Designing an antibody against a Nitrospira DprA winged helix domain

The surface covered by the antibody Fv centres on an exposed helix bearing both nonpolar and charged side chains, with neighbouring loops, strands and part of another helix around it. It belongs to the DprA winged helix domain-containing protein of an unclassified Nitrospira. All structures and binding effects here are inferred by computation, not observed.

Target sequence: MREHKPITGQILESLQGSSECEFETLVTRLPQFTWLELNAEVSRLSRLGEITITRGVGTYTIKSTAVPH

Starting design: VH: EVQLVQSGAEVKKPGSSVKVSCKASGGTFNDYALSWVRQAPGQGLEWMGGIFPFVQLANYAQKFQGRVTITADESTSTAYMELSSLRSEDTAVYYCARYGSDDDSALSWGQGTLVTVSS VL: NFMLTQPHSVSESPGKTVTISCTRSSGSIGSYGVYWYQQRPGSAPTTVIYRNSNRPSGVPDRFSGSIDSSSNSASLTISGLKTEDEADYYCQSSDVKKLILVFGGGTKLTVL

Modelled complex:
Amino acid sequence: MREHKPITGQILESLQGSSECEFETLVTRLPQFTWLELNAEVSRLSRLGEITITRGVGTYTIKSTAVPH
Amino acid sequence: EVQLVQSGAEVKKPGSSVKVSCKASGGTFNDYALSWVRQAPGQGLEWMGGIFPFVQLANYAQKFQGRVTITADESTSTAYMELSSLRSEDTAVYYCARYGSDDDSALSWGQGTLVTVSS
Amino acid sequence: NFMLTQPHSVSESPGKTVTISCTRSSGSIGSYGVYWYQQRPGSAPTTVIYRNSNRPSGVPDRFSGSIDSSSNSASLTISGLKTEDEADYYCQSSDVKKLILVFGGGTKLTVL
């Protein structure tokens, strides 16, 4: 098993389950991180295929790529 | 390591606009959100806004909403902050700062850009 | 919006310990990450504490951060004060519902 940074693990744990999560909702769930830090890690995780993002008007939504439901 | 190099000092007249650049090196540009912070002479730090380059999503402090535009150009690894309708109280040093999840690069600051607004 | 209130100045002798407070006006300080920045005269700020109590690489362990939920405040503590610690110190936190960052007003530390 590969270790995750604390921010990585908390993002992935927050996305457990089947529903999409708007970025603003993720920020509300993880207030110990700035939204700028969360944006940066979400970008990295998307590039690595760990999550999928869909851009909306003025926001974006996130879901885990790897979790079957 | 991350280096942020900003454009040079500017002298502007009231009512005009200024556009400050911030070139990032090191790391993948889109993996890091970037923030703009200013400091008027003898005053504290004031957050203006930030941008997430991956999705080109910018967010601004309410005080600057309508006057500030923050953009990023992935191809040149450069972020920009443009402030319009300049007033004398906009005289400040303008900093870019880069946020990330990595301890060593959690926040890196540019050298600052002095913008002077005078008649 | 909320405010972060810091003392305007603090002073202490070399070798001693100083604590700089940062009080949040609304919303729980403990629910939001607190960051601390050092700014020496004529220089850009540098980060000394991130997410309440973590030190970036290269920051001496005599710098520490803590949270006090009962007073709704954060603290930066600097032990074994050195003359090079003389600087302005800013706390920063966020309002996640509005996707904003807020800085405290800053504290001038004088080492006498």
């Amino acid at each position: 098993m590969r270790e995750h940074k604390p921010i990585t693990g908390q993002i992935l744990e927050s996305l457990q389950g089947s529903s999409e999560c708007e970025f603003e909702t993720l920020v509300t769930r993880l207030p110990q991180f700035t939204w700028l830090e969360l944006n940066a890690e979400v970008s990295r995780l998307s590039r690595l295929g760990e999550i999928t993002i869909t851009r909306g008007v003025g926001t974006y939504t996130i879901k885990s790529t790897a979790v079957p439901h | 390591e991350v280096q942020l190099v900003q454009s040079g000092a500017e002298v502007k007249k009231p009512g005009s606009s200024v556009k400050v650049s911030c070139k990032a090196s090191g790391g993948t540009f889109n993996d890091y959100a970037l923030s703009w912070v200013r400091q008027a002479p003898g005053q504290g730090l004031e957050w203006m806004g930030g941008i997430f380059p991956f999705v080109q999503l910018a967010n601004y402090a309410q005080k600057f909403q309508g006057r500030v535009t923050i953009t990023a150009d992935e191809s040149t690894s450069t972020a920009y902050m443009e402030l319009s309708s300049l007033r004398s109280e906009d005289t400040a040093v303008y900093y870019c700062a880069r946020y990330g999840s990595d301890d060593d690069s959690a926040l890196s600051w540019g050298q600052g850009t002095l913008v002077t607004v005078s008649s | 919006n909320f405010m972060l209130t810091q003392p305007h100045s603090v002073s202490e002798s070399p070798g001693k310990t100083v604590t700089i407070s940062c009080t949040r006006s609304s919303g729980s300080i403990g629910s939001y990450g607190v960051y601390w920045y050092q700014q020496r005269p004529g220089s850009a700020p540098t980060t000394v504490i991130y997410r309440n109590s973590n030190r970036p690489s290269g920051v001496p362990d005599r710098f520490s951060g803590s949270i006090d939920s009962s007073s709704n405040s954060a603290s930066l503590t600097i032990s074994g004060l050195k003359t090079e610690d003389e600087a302005d110190y800013y706390c920063q936190s966020s309002d996640v519902k509005k996707l904003i960052l807020v800085f405290g007003g800053g504290t001038k530390l004088t080492v006498l």

The prefixes H: and L: mark the antibody's heavy and light chains, and unprefixed residues belong to the target. Numbering runs sequentially along each chain. Each variant is built on and compared with the current lead, initially the starting design.

Problem: What do H:G50S and H:L57T in CDR-H2 do together with H:S101K in CDR-H3?

Solution: Computed binding goes down, and the starting design stays. Neither design can be placed reliably on the target, so contacts offer no explanation.

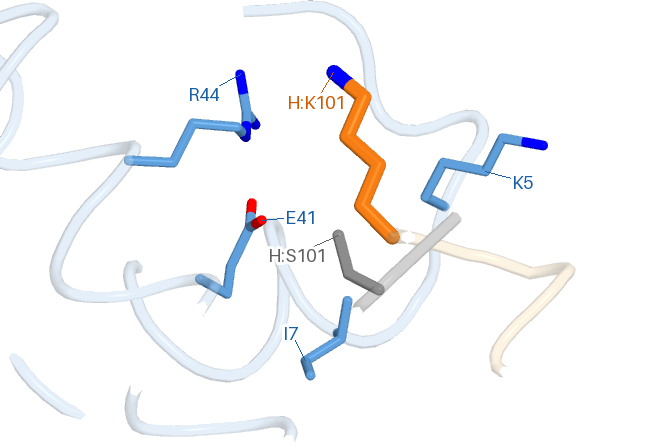
H:S101K is shown with E41 and R44, with the old side chain gray, the new one orange and target residues blue. Only one of the repeated predictions is pictured each time, with dashes for its possible hydrogen bonds; some don't hold up in repeat predictions, and the text doesn't count them.

Problem: How do H:G50Y, H:F52N and H:Q56K, all in CDR-H2, fare?

Solution: Predicted binding is reduced, and the set is dropped. Again there is no dependable pose to interpret.

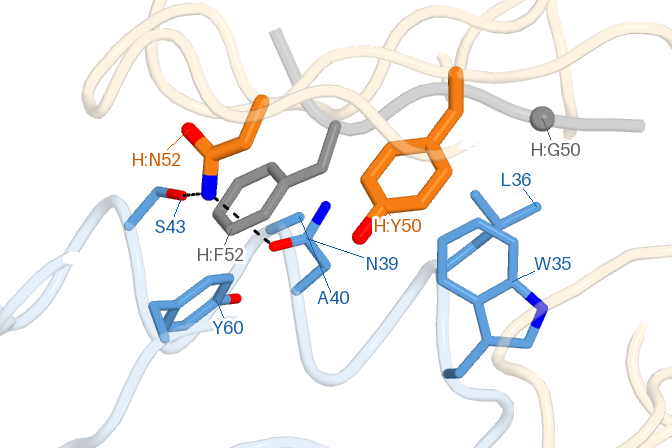
H:F52N and H:G50Y appear with W35, N39 and S43.

Problem: What follows from H:A33S in CDR-H1, H:F52N in CDR-H2 and L:S94D in CDR-L3?

Solution: Predicted binding is improved, making this variant the current lead. A well-defined pose emerges. H:S33 rests against L36 and hydrogen bonds to its backbone, the H:N52 amide bonds to N39 and S43, and L:D94 bonds to T34 and the W35 backbone. These short polar groups plausibly suit the helix's exposed donors and acceptors, though no single substitution can be credited.

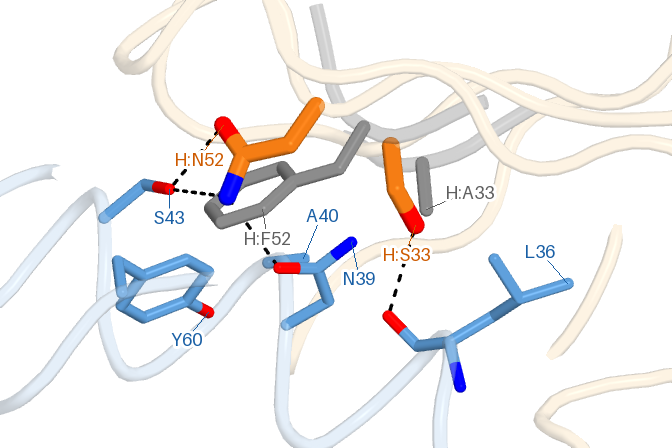
H:F52N and H:A33S are drawn with L36, N39 and S43.

Problem: What is the effect of H:L57I in CDR-H2 with H:L107A in CDR-H3?

Solution: The pair is predicted to stabilize the complex and is kept. Isoleucine retains leucine's contacts with G58 and T59 but loses Y60, while H:107 makes no lasting target contact in either form. The contacts do not explain the gain.

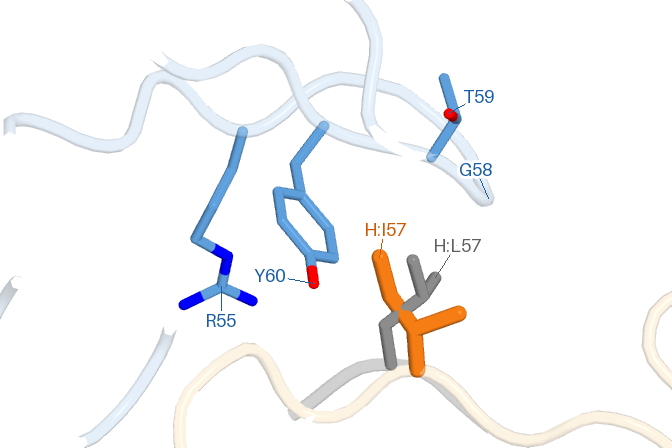
H:L57I is shown with G58, T59 and Y60.

Problem: What happens with H:Y99I in CDR-H3 plus L:L99Y and L:L101K in CDR-L3?

Solution: Computed binding goes down sharply, and the current lead stands. The pose becomes uncertain. Previously H:Y99 and L:L101 both lie against L36, and L:L99 meets E24, V27 and W35. Reshaping this largely nonpolar cluster while adding a charge probably disrupts its fit.

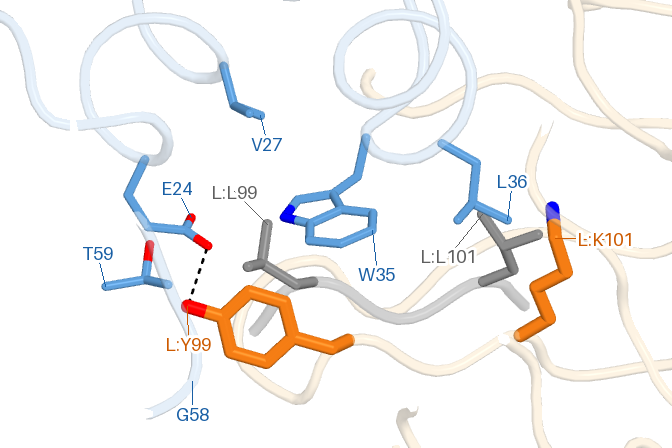
L:L99Y and L:L101K appear with V27, W35 and L36.

Problem: What does L:I100T in CDR-L3 do alone?

Solution: Computed binding goes up, so threonine is carried forward. Both residues hydrogen bond to W35 through their own backbone, which leaves the advantage of the smaller, more polar side chain unexplained.

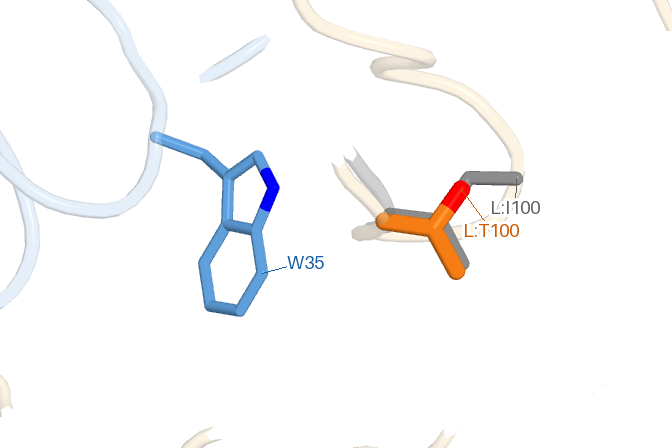
L:I100T is drawn with W35.

Problem: How does the complex respond to L:D94S and L:L101I in CDR-L3?

Solution: Predicted binding is reduced, and neither is kept. Aspartate contacts T34 and bonds to the W35 backbone, whereas serine only grazes W35. L:I101 keeps L36 and adds W35, and H:D102 reaches K5. The lost hydrogen bond may outweigh these additions, although the two substitutions are not separated.

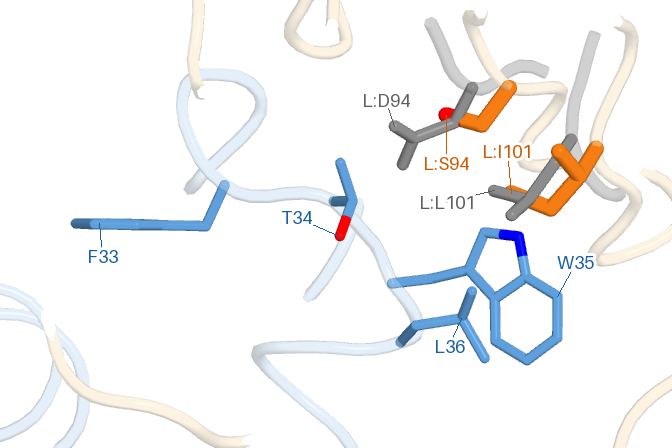
L:L101I and L:D94S are shown with T34, W35 and L36.

Problem: What comes of H:I57L in CDR-H2, H:G100L in CDR-H3 and L:R51S in CDR-L2?

Solution: They are predicted to destabilize the complex greatly and are discarded. No reliable pose remains. Serine cannot reproduce the salt bridge from L:R51 to E37 and probably loses its F33 contact, while leucine may crowd the spot where H:G100 skims E37 and A40. H:I57L restores a residue accommodated earlier beside G58 and T59.

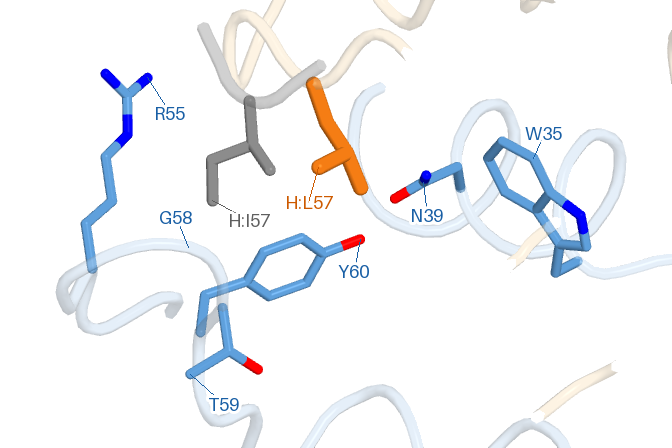
H:I57L appears with G58, T59 and Y60.

Problem: What about L:S31L and L:G33A in CDR-L1?

Solution: Predicted binding is improved, and both join the current lead. L:31 only brushes P31 and Q32, before and after. L:33 goes from similarly faint contact to packing against F33, with a hydrogen bond between its backbone and that of P31. The added methyl may seat the loop more snugly, but this variant does not isolate it.

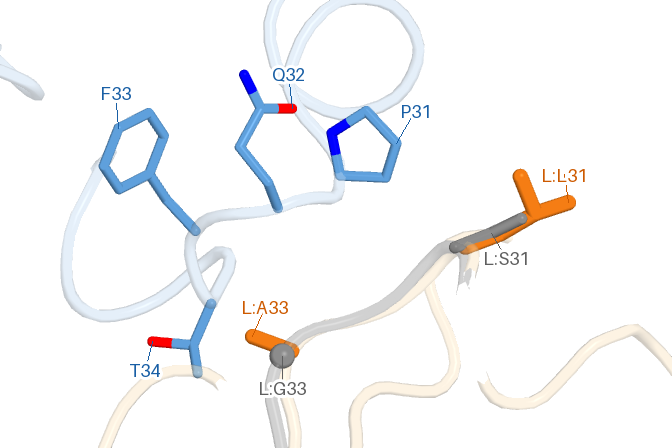
L:G33A and L:S31L are drawn with P31, Q32 and F33.

Problem: How does H:S33Y in CDR-H1 fare alone?

Solution: It is predicted to stabilize the complex and is retained. Serine's hydrogen bonds to the L36 and A40 backbone give way to a ring lying against W35, L36 and N39, and H:I57 gains contact with Y60. Broader packing on the helix appears to be worth more than those bonds.

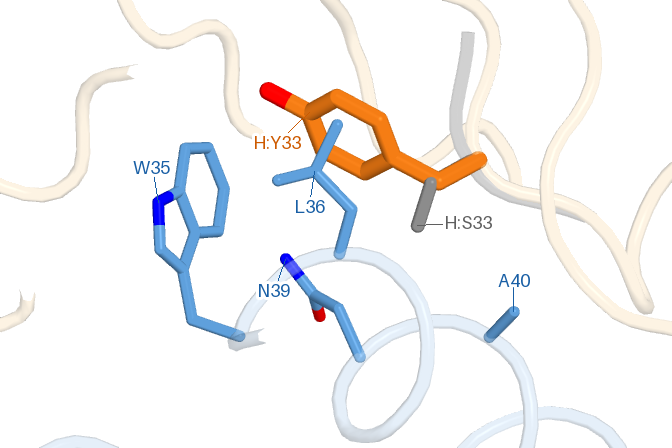
H:S33Y is shown with W35, L36 and N39.

Problem: What results from L:Y32H in CDR-L1 with L:D94W in CDR-L3?

Solution: Computed binding drops steeply, so both are rejected. The antibody no longer has a clear placement. In the current lead, L:Y32 covers P31, and L:D94 fits against T34 and W35. Bulky tryptophan cannot accept aspartate's hydrogen bond from the W35 backbone, and histidine may cover the proline less well.

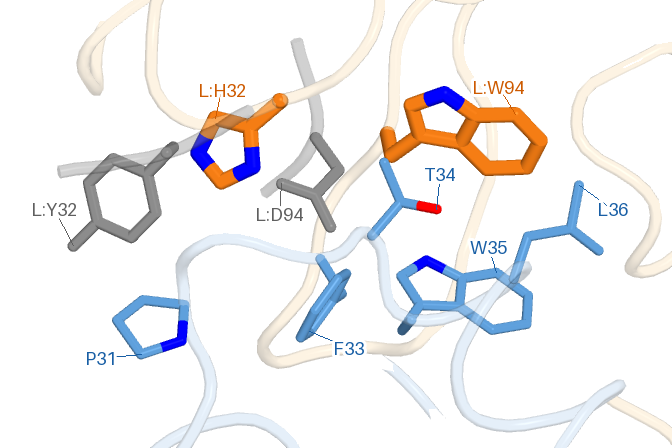
L:D94W and L:Y32H appear with P31, T34 and W35.

Problem: What do H:Y33A in CDR-H1 and L:A33G in CDR-L1 do together?

Solution: Predicted binding is greatly reduced, leaving the current lead in place. H:A33 keeps L36 but loses W35 and N39, and L:G33 gives up F33. Contacts shift elsewhere too: H:S101 gains a bond to K5, while H:S105 and L:Y35 lose contacts with E37. Trimming both side chains likely leaves the interface underfilled.

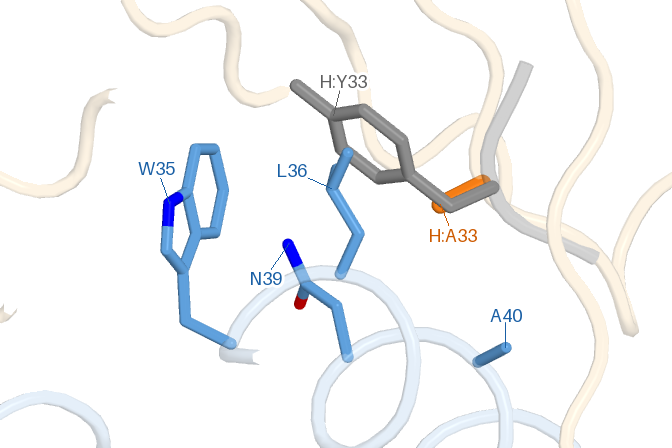
H:Y33A is drawn with W35, L36 and N39.

Problem: What is the outcome of H:S35K in CDR-H1, H:V55A in CDR-H2 and L:V96I in CDR-L3?

Solution: Strong destabilization is predicted, and none is adopted. With no trustworthy pose, only the old contacts offer clues. Lysine brings a long, charged chain near L36, alanine offers less surface to I53 and Y60, and isoleucine adds bulk against V27. Any of these could contribute.

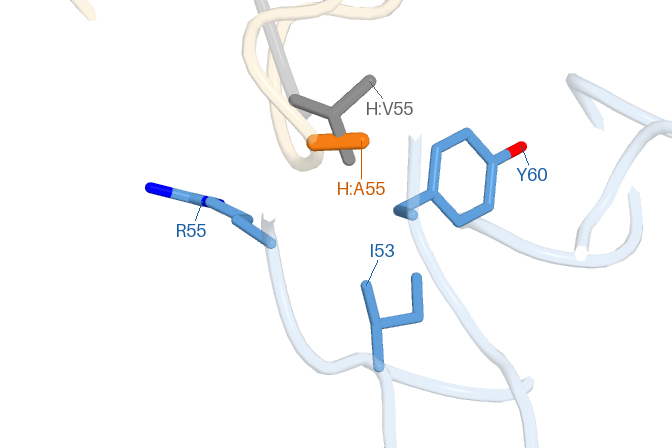
H:V55A is shown with I53, R55 and Y60.

Problem: How do H:Y99V in CDR-H3 and L:R51K in CDR-L2 affect the complex?

Solution: Computed binding goes far down, and the pair is set aside. Valine scarcely reaches L36, which tyrosine packs against. Lysine preserves the E37 salt bridge but loses arginine's contact with F33. H:D102 also approaches the like-charged E37, and packing on N39, R44 and R47 diminishes. Lost packing and charge repulsion may both matter.

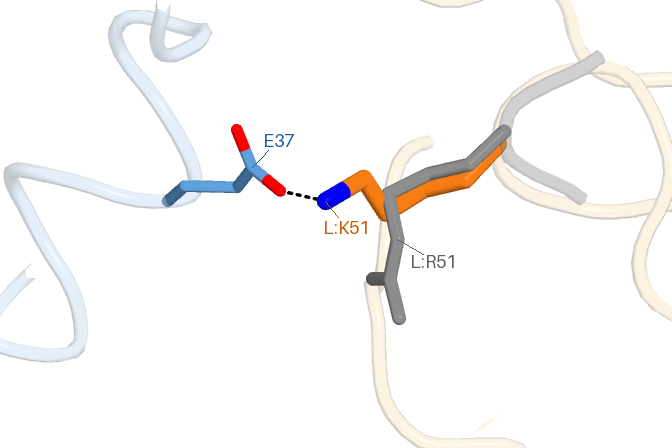
L:R51K appears with E37, with the old binder laid onto the new pose.

Problem: What happens with H:Y33E in CDR-H1, H:V55L in CDR-H2 and L:Y32K in CDR-L1?

Solution: Predicted binding is much reduced, so the current lead holds. Glutamate still touches W35 and L36 but loses N39, as does H:N52. Leucine adds S43 to valine's contacts, and lysine trades packing against P31 for a bond to its backbone. A charge beside the nonpolar patch is a plausible cost, though the effects cannot be separated.

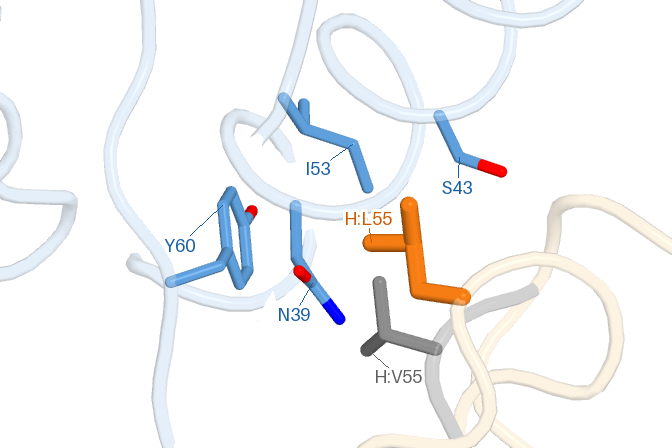
H:V55L is drawn with S43, I53 and Y60.

The best design overall carries H:A33Y, H:F52N, H:L57I, H:L107A, L:S31L, L:G33A, L:S94D and L:I100T. Its predicted binding is far better than that of the start, and its interface is modelled with confidence.

Final design: VH: EVQLVQSGAEVKKPGSSVKVSCKASGGTFNDYYLSWVRQAPGQGLEWMGGINPFVQIANYAQKFQGRVTITADESTSTAYMELSSLRSEDTAVYYCARYGSDDDSAASWGQGTLVTVSS VL: NFMLTQPHSVSESPGKTVTISCTRSSGSIGLYAVYWYQQRPGSAPTTVIYRNSNRPSGVPDRFSGSIDSSSNSASLTISGLKTEDEADYYCQSDDVKKLTLVFGGGTKLTVL

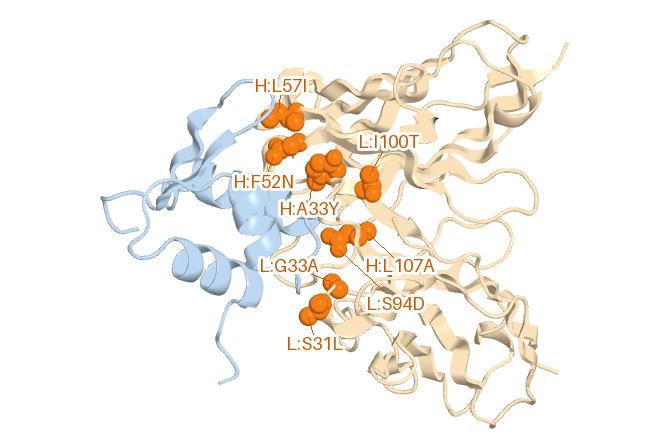
The whole final complex shows the target in pale blue and the binder in pale orange, with side chains that differ from the start as orange spheres.

The predictions favor enclosing W35 and L36 with aromatic and aliphatic side chains: H:Y33, H:Y99, L:L99 and L:L101. Around that core they favor short polar partners, with H:N52 bonding to N39 and S43 and L:D94 to the W35 backbone, along with threonine at L:100. At the edges, L:R51 serves both E37 and F33, L:A33 and L:Y32 cover F33 and P31, and the branched H:V55 and H:I57 meet the surface around Y60. Only H:Y33 and L:T100 are supported by single substitutions. The grouped variants suggest avoiding new charges beside W35 and L36, smaller side chains at H:33 and H:99, extra bulk at L:94 or H:100, and replacement of L:R51.